# A minibinder for an alpha-L-rhamnosidase domain

The target was an alpha-L-rhamnosidase C-terminal domain-containing protein from Actinomycetes, possibly a single domain of it. The site combined part of a beta sheet with neighbouring helices and loops.

Target sequence: MLSHLRHVEGLLSPGGLWDRGFQFGDWLDPDAPPDDPAAAKADRTLVATACLHRSAKLTAETARILGRSSEMAEIERLRDATREAFRTAFVDDEAQRPRNHCETAYALALAFDLLDPDEIGWAGSRLAELVEANGHRIATGFAGTPCILEAPSRSGQLATAGRLLLQTECPSWLYPVTMGATTVWERWDSMLPDGSINPGEMTSFNHYALGAVADWMHRDLAGLAPAEPGYRRVTIAPQPVTGVEWAKAELDSPHGRIAVGWSREGDRLLLDVALPPGVTADVSVGDLDVHVAAGVHRLSASLDRTLPRTRTL

Starting binder sequence: MKKRAYVLVFSKEKGWVIAANLPNVRLAVFSKDDGFILGAADDEDFEDAREDVKTIEEFVKELEKR

Predicted structure:
């Protein structure tokens, strides 16, 4: 990982952008021409720089866990430089960027920690507007699709996330279900509405995207995520998207089975948490903000909570 | 030493339970009267999910009585 990051660092522009070399970008954007899958709405430099920042951030966290302070400092400089470069080029308040005013640009910015807290609200609203204008169908390619549910769910746009999840018109997660699929399709439209096979080139795109949806359903929708490596401490922070009445997640951890389940009744959320011995949780949803020890917990929250979960605009 | 994780999600509007397995990256959709499995390469991968859906269908019936 570190040798790859050093190589890419040598390719950066003076402003810290990854704007050189071949980049796939937001490959297979639904709006790309069938014979030019690389002609995506999202700017290739935007995608490449955002992904580099994420790689540097994850590598820095690994170095921190391993106690490698000299390697950590180098990686943190790259993480910070790529964030600053991305923000200068793509985020500025004067950023009416028609070529980057697309779902993938907002999804990456929100999901990859490229926005300040006071920017999350307006970026989520812009993303929701774009998604609604496209009828809540998937309008992202290879880079944006793993982030398209997380971004609205974490920026106060739970209706947008719910409608995206539950959409059945192509392209959508559930379109293959309406066509009677029993296996993962390579493309959203592997079978055309008339039941014929799509003549376009096949890719592994849907396998990758399904992993991201499953991860988001577990970590965000049901709300079970690790707070520490090894699951000794977890976070339980459900994002109860519109159109979903209950969710349940279970996980076999090194300490035993962890289970979380919630159901809604209007603006109230009922939450069940089961933690094996040695596991604790930070629970945050609605007006609920508690730390719980191992055991079985039955909790209740109001979803009309007014405490600052920051909705900065 | 594989660790199993799964998530089940109910939409009343659709009448569906959406199930996702990890780490095998499987997605399945179940209805009350009909079962659908999306993203499974092997039906056995979702055997536990089918059992949990039955339990959850019972749970949903109790919620709807309230």
């Amino acid at each position: 990982m570190l040798s790859h990051l050093r190589h890419v660092e040598g390719l950066l522009s003076p402003g810290g952008l990854w704007d050189r070399g071949f980049q796939f970008g937001d490959w297979l954007d639904p709006d790309a021409p069938p014979d030019d899958p690389a002609a995506a709405k999202a700017d290739r430099t935007l995608v490449a720089t955002a992904c580099l920042h994420r790689s540097a951030k994850l590598t820095a966290e690994t170095a921190r866990i391993l106690g490698r302070s000299s390697e950590m400092a180098e990686i943190e400089r790259l993480r910070d430089a790529t964030r600053e470069a991305f923000r200068t080029a793509f985020v500025d308040d004067e950023a009416q960027r028609p070529r980057n005013h697309c779902e993938t640009a907002y999804a990456l910015a929100l999901a990859f920690d490229l926005l300040d807290p006071d920017e999350i609200g307006w970026a989520g609203s812009r993303l929701a507007e774009l998604v609604e204008a496209n009828g809540h169908r998937i309008a992202t390619g290879f880079a944006g699709t793993p982030c398209i549910l997380e971004a609205p769910s974490r920026s106060g746009q739970l209706a947008t996330a719910g409608r995206l999840l539950l959409q059945t018109e192509c392209p959508s997660w559930l379109y293959p279900v309406t066509m009677g699929a029993t296996t993962v399709w390579e493309r959203w439209d592997s079978m055309l509405p008339d039941g014929s096979i799509n003549p376009g080139e096949m890719t592994s795109f849907n396998h990758y995207a399904l992993g991201a949806v499953a991860d988001w359903m577990h970590r965000d929708l049901a709300g079970l995520a690790p707070a520490e490596p090894g699951y000794r401490r977890v976070t339980i922070a459900p994002q109860p998207v519109t159109g979903v009445e209950w969710a349940k997640a279970e996980l076999d951890s090194p300490h035993g089975r962890i289970a979380v389940g919630w159901s809604r009744e209007g603006d109230r959320l009922l939450l069940d948490v089961a933690l094996p011995p040695g596991v604790t949780a930070d629970v945050s949803v609605g007006d609920l903000d508690v730390h719980v020890a191992a055991g079985v917990h039955r909790l209740s929250a109001s979803l009309d909570r007014t405490l600052p979960r920051t909705r900065t605009l | 030493m594989k660790k199993r994780a799964y998530v089940l999600v109910f939409s009343k509007e659709k009448g569906w339970v959406i199930a996702a397995n990890l780490p095998n990256v499987r997605l399945a959709v179940f209805s009350k009267d009909d079962g659908f499995i999306l993203g499974a390469a092997d039906d056995e991968d979702f055997e536990d999910a089918r059992e949990d859906v039955k339990t959850i269908e019972e749970f949903v019936k109790e919620l709807e009585k309230r």

All structures and outcomes here were computed, and none was measured. Each round made swaps in the template, the best design so far. Residues numbered up to 66 below belong to the binder, and higher numbers to the target.

## The binder's strands and their flanking loops

Round 1 tried K3Y/K14L in two loops, where K3 grazed target D252 and K14 rested against L166. The model indicated essentially unaltered binding, so the template stayed. Y3 reached L251 and L14 still met L166, suggesting that leucine could stand in for lysine's hydrocarbon stem.

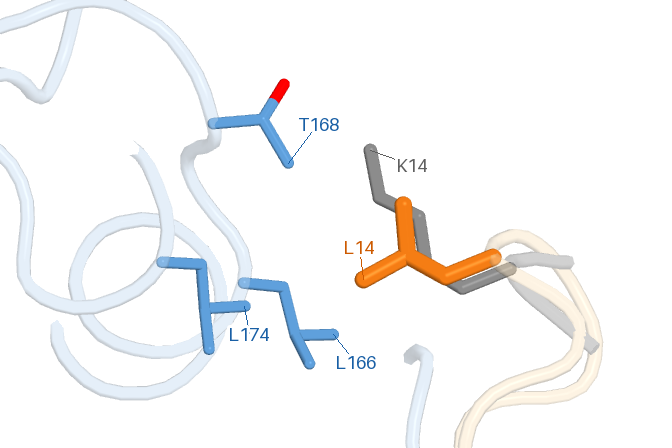
K14L is shown near target L166, T168 and L174, with the old side chain gray, the new one orange and target residues blue. Only one of the repeated predictions is pictured each time, with dashes for its possible hydrogen bonds; only those that persist from model to model count as bonds in the text.

Round 2 combined V7I/L8E/W16N/R66Y. On the first strand, V7 touched target M217, H218 and A249, while L8 lay against W246 and hydrogen-bonded to K248, backbone to backbone. Second-strand W16 met T168 and L174, and terminal R66 brushed E265. With these swaps, the modelled complex seemed more loosely bound. No reliable pose emerged, but putting polar groups at two hydrophobic contacts was a plausible cost.

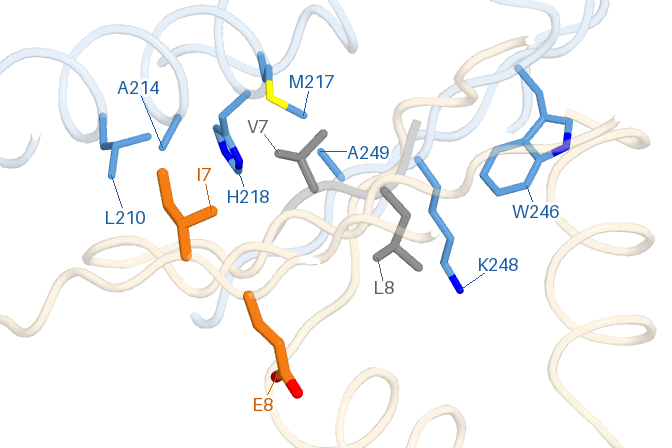
V7I and L8E are overlaid on the earlier pose, near target M217, H218, W246, K248 and A249.

Round 3 made V25G/I56V. Third-strand V25 contacted target L210 and G211, and I56, in the second helix, contacted W246. Due to this pair, the predicted interaction was reinforced, and the variant became the template. G25 only skimmed the target, V56 kept W246, and binder D52 gained a salt bridge to K248. Smaller side chains may have let the binder settle differently, though neither swap was tested alone.

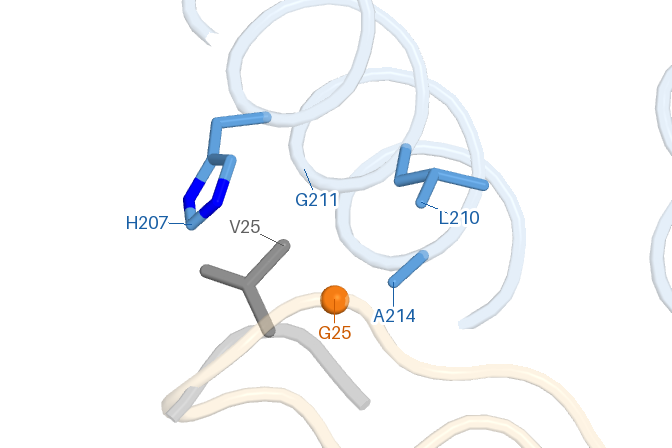
V25G is shown with target H207, L210, G211 and A214.

## The paired strand and its surroundings

Round 4 introduced L8F/F10Y. Both old side chains lay against target W246, with the L8 backbone bonded to K248 and the F10 backbone to E245 and W246. The prediction flagged a possible affinity loss. Both positions kept their contacts, while binder R66 lost a salt bridge to E265. The local contacts did not explain the decline.

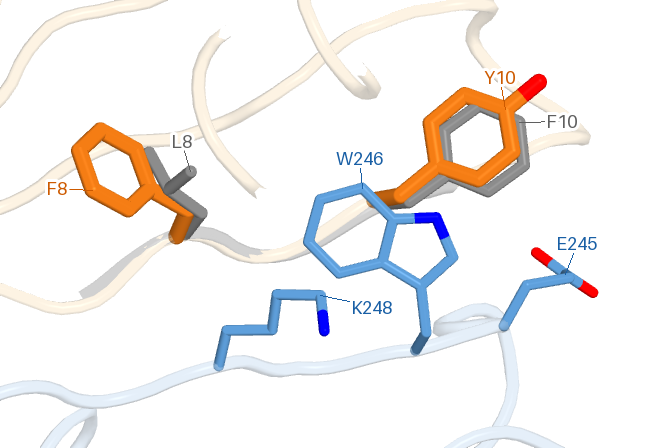
L8F and F10Y are shown with target E245, W246 and K248.

Round 5 tried L8Y/L22A, changing the leucine beside target W246 and a loop leucine touching A214 and H218. Predicted affinity stood below the template's. Y8 preserved the strand contacts, but A22 no longer reached A214, and the backbone of binder K12 lost its hydrogen bond to E245. Thinner hydrophobic packing at position 22 may have contributed.

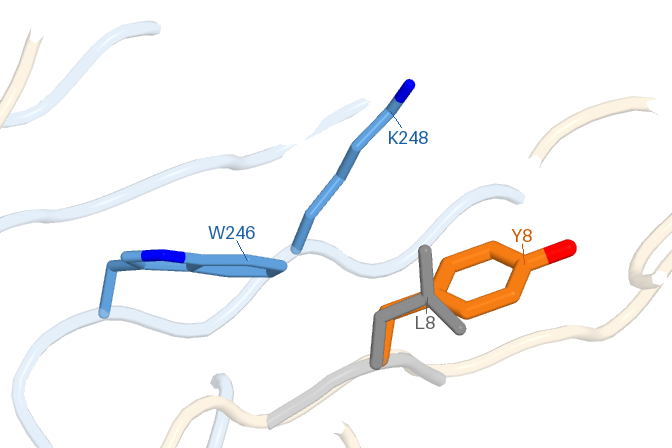
L8Y is shown beside target W246 and K248.

Round 6 paired L8F, again at target W246, with V53P, at a loop position lacking any lasting target contact. In a word, the prediction was worse, and by a wide margin. The binder could not be placed with confidence. Proline restricts the backbone and may have distorted the approach to the second helix.

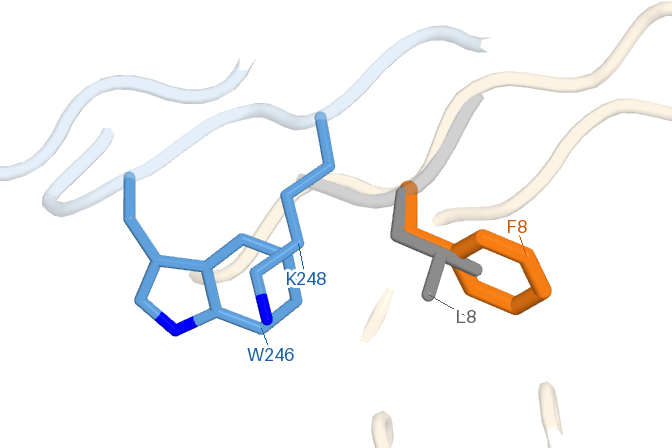
L8F is shown with target W246 and K248.

Round 7 tested L8F/D48E. L8 lay on target W246, whereas D48, in the first helix, had no regular partner on the target. The model indicated impaired binding. F8 kept the leucine's contacts and E48 added none, but the salt bridges from binder D52 to K248 and R66 to E265 disappeared, perhaps reflecting an unfavorable shift of the helices.

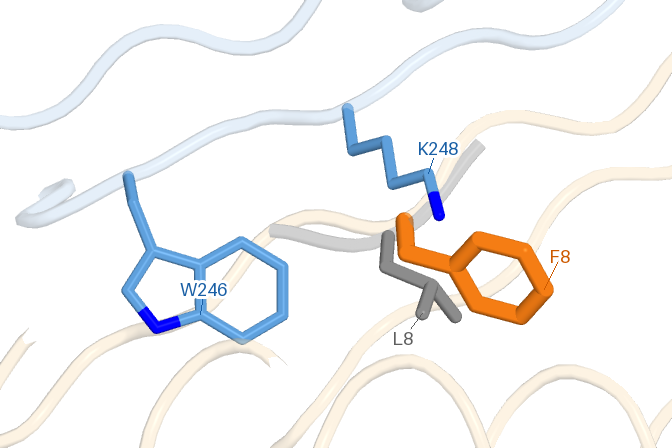
Target W246 and K248 are drawn around L8F.

Round 8 made V7P/K12Y/L27N/A28Y. V7 sat against target M217, H218 and A249, and loop residue K12 engaged E245. On the third strand, L27 touched V177 and L210, and A28 grazed V177. With these swaps, the modelled complex seemed far more loosely bound, leaving the round 3 template in place. There was no dependable pose. Proline suits strands poorly and asparagine suits hydrophobic patches poorly, so either could have contributed.

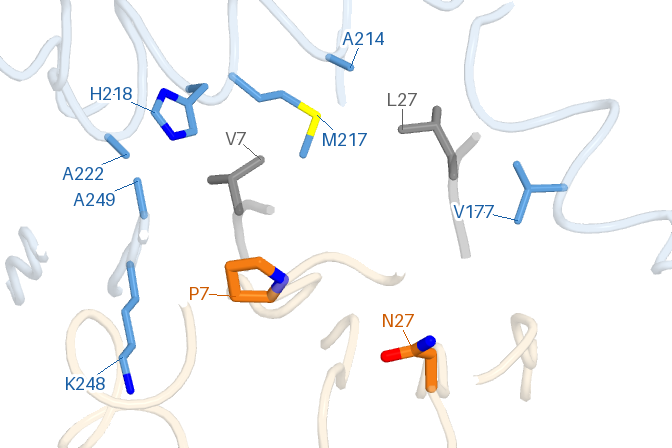
V7P and L27N are overlaid on the earlier pose, near target V177, M217, H218 and A249.

## Where the binder's strands and helices meet the site

Round 9 combined F10Y/W16F/A40S/V56Y. F10 paired with target E245 and W246, W16 touched T168, L174 and T178, and V56 met W246. Loop residue A40 had no consistent contact. Due to these swaps, the computed interaction was reinforced, and all four entered the template.

Y10 kept the strand pairing, F16 lay against L166 and L174, S40 brushed A181 and T182, and Y56 met W246. Binder I18 also gained L165, and R26 hydrogen-bonded to the T182 backbone. A closer fit over the target's helices was a possible reason, but no single swap could be credited.

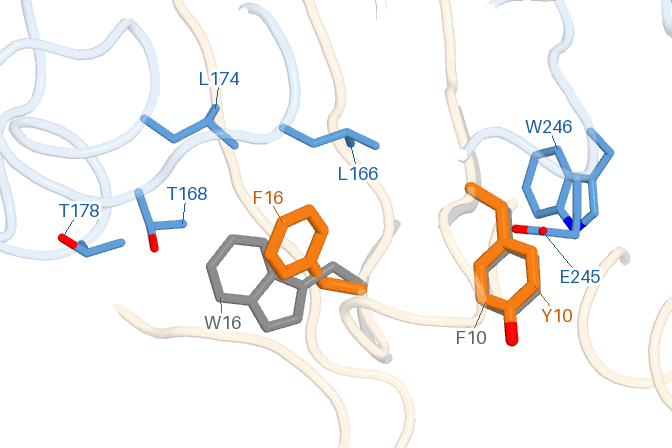
F10Y and W16F are shown with target L166, T168, L174, T178, E245 and W246.

Round 10 tried L8F/E13D/R26F/L63V. L8 lay on target W246, loop residue E13 grazed E245, and third-strand R26 bonded to T182. L63, in the second helix, had no persistent contact. The prediction flagged a possible large affinity loss. No trustworthy pose remained to explain it, although phenylalanine could not have supplied arginine's side-chain hydrogen bond.

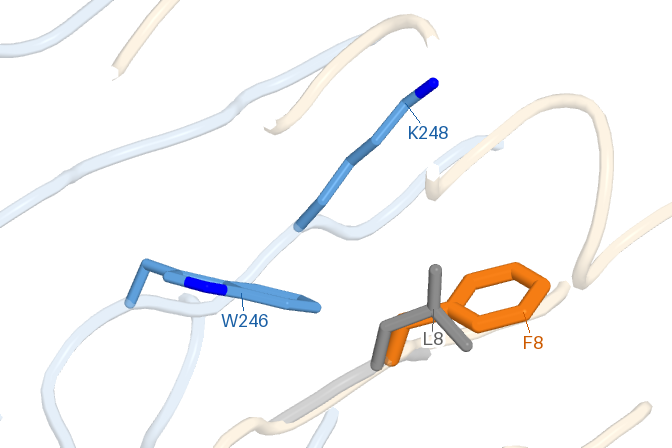
L8F is drawn next to target W246 and K248.

Round 11 made L8F/P23R, changing the same leucine on target W246 and a loop proline with no stable target contact. Predicted affinity stood above the template's, and both swaps were carried forward. F8 now lay against K248 as well as W246, and binder V60 reached R298. Like-charge encounters of binder R4 with R257 and D52 with E250 disappeared, while R23 made no lasting contact.

Broader packing and less repulsion may have helped. Since every earlier variant carrying L8F had fared worse, any benefit from the ring probably depended on the accompanying residues, and releasing the loop from proline might also have mattered.

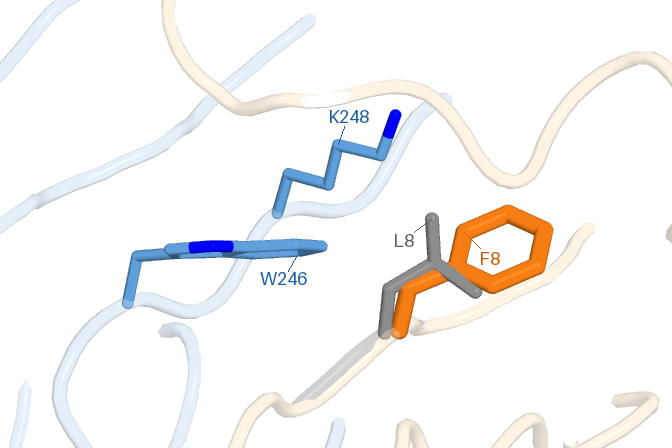
L8F is shown alongside target W246 and K248.

Round 12 tested S31T/A49L, in the third strand and first helix, where neither old residue touched the target consistently. The one-word summary of the prediction was worse. The new residues also stayed off the target. Binder R4 gained polar contacts with E250 and D252, but Y56 lost packing against D272 and V60 lost R298. The swaps may have acted indirectly by moving the second helix.

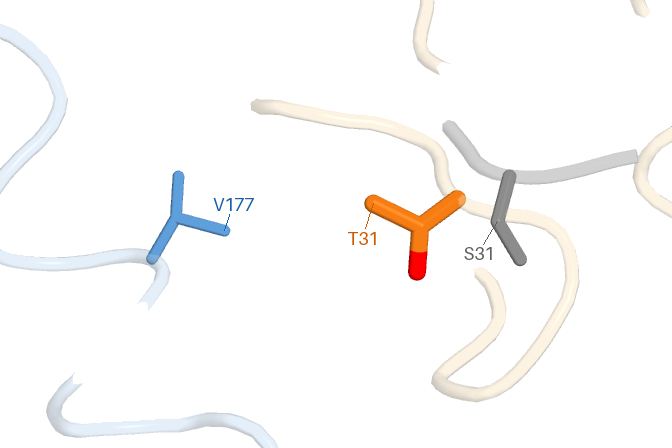
S31T is shown with target V177.

Round 13 made F8L/Y56I, restoring both starting residues. F8 lay against target W246 and K248. In this template, Y56 touched W246, G261, W262, S263 and D272, hydrogen-bonding to D272 and the backbones of G261 and W262. The model indicated greatly impaired binding.

L8 kept W246 and its backbone bond, but I56 only grazed W246, and binder F59 lost V260 and G261. Isoleucine lacks tyrosine's reach and hydroxyl, which probably weakened the helix's hold on the sheet, although the effect of F8L could not be separated.

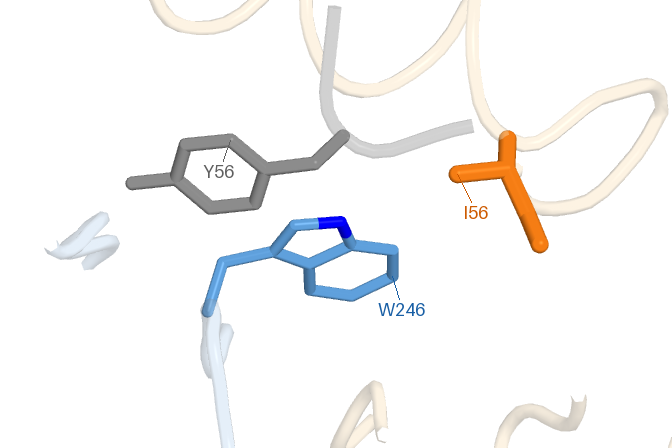
Y56I is shown near target W246, with the old binder overlaid on the new pose.

Round 14 tried K2S/S11E. K2, near the binder's tip, brushed target D252, while first-strand S11 touched L166 and hydrogen-bonded to the G243 backbone. With this pair, the modelled complex seemed more loosely bound. E11 kept L166 but lost the hydrogen bond, while binder K12 lost its backbone bond to E245 and K14 lost L166. Glutamate, longer and normally unable to donate a side-chain hydrogen bond, probably unsettled this end of the strand.

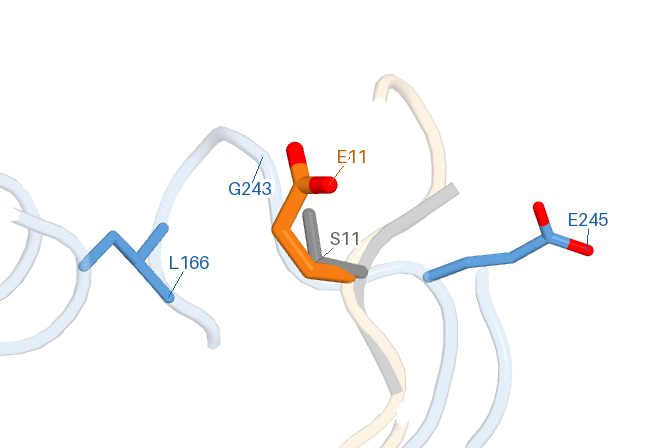
S11E is shown with target L166, G243 and E245.

## The whole interface

The best design came from round 11 and carried L8F/F10Y/W16F/P23R/V25G/A40S/I56Y relative to the start. It was predicted to bind far better than the starting design, with a confidently modelled interface.

Final binder sequence: MKKRAYVFVYSKEKGFVIAANLRNGRLAVFSKDDGFILGSADDEDFEDAREDVKTYEEFVKELEKR

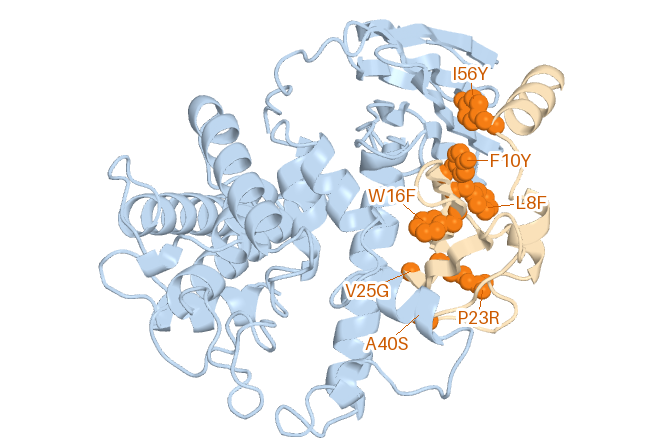
The final complex is shown with the target pale blue, the binder pale orange and side chains that differ from the start as orange spheres.

The predictions favored a binder strand paired with target E245, W246 and K248. Its side chains alternated, with compact hydrophobic V7 and V9 facing M217 and its neighbours, and F8 and Y10 facing W246. Position 8 accommodated leucine or, depending on context, phenylalanine. A small hydrogen-bond donor at position 11 suited the G243 backbone.

Hydrophobic residues at binder positions 16, 18, 20, 22, 27 and 29 covered the target's helices. On the sheet, the favored design used Y56 for both packing and hydrogen bonds, supported by hydrophobic F59, V60 and L63.

Although swaps always came in groups, the predictions argued against proline at 7 or 53, charged or amide side chains at 8, 16 or 27, glutamate at 11, and trimming L22 or Y56.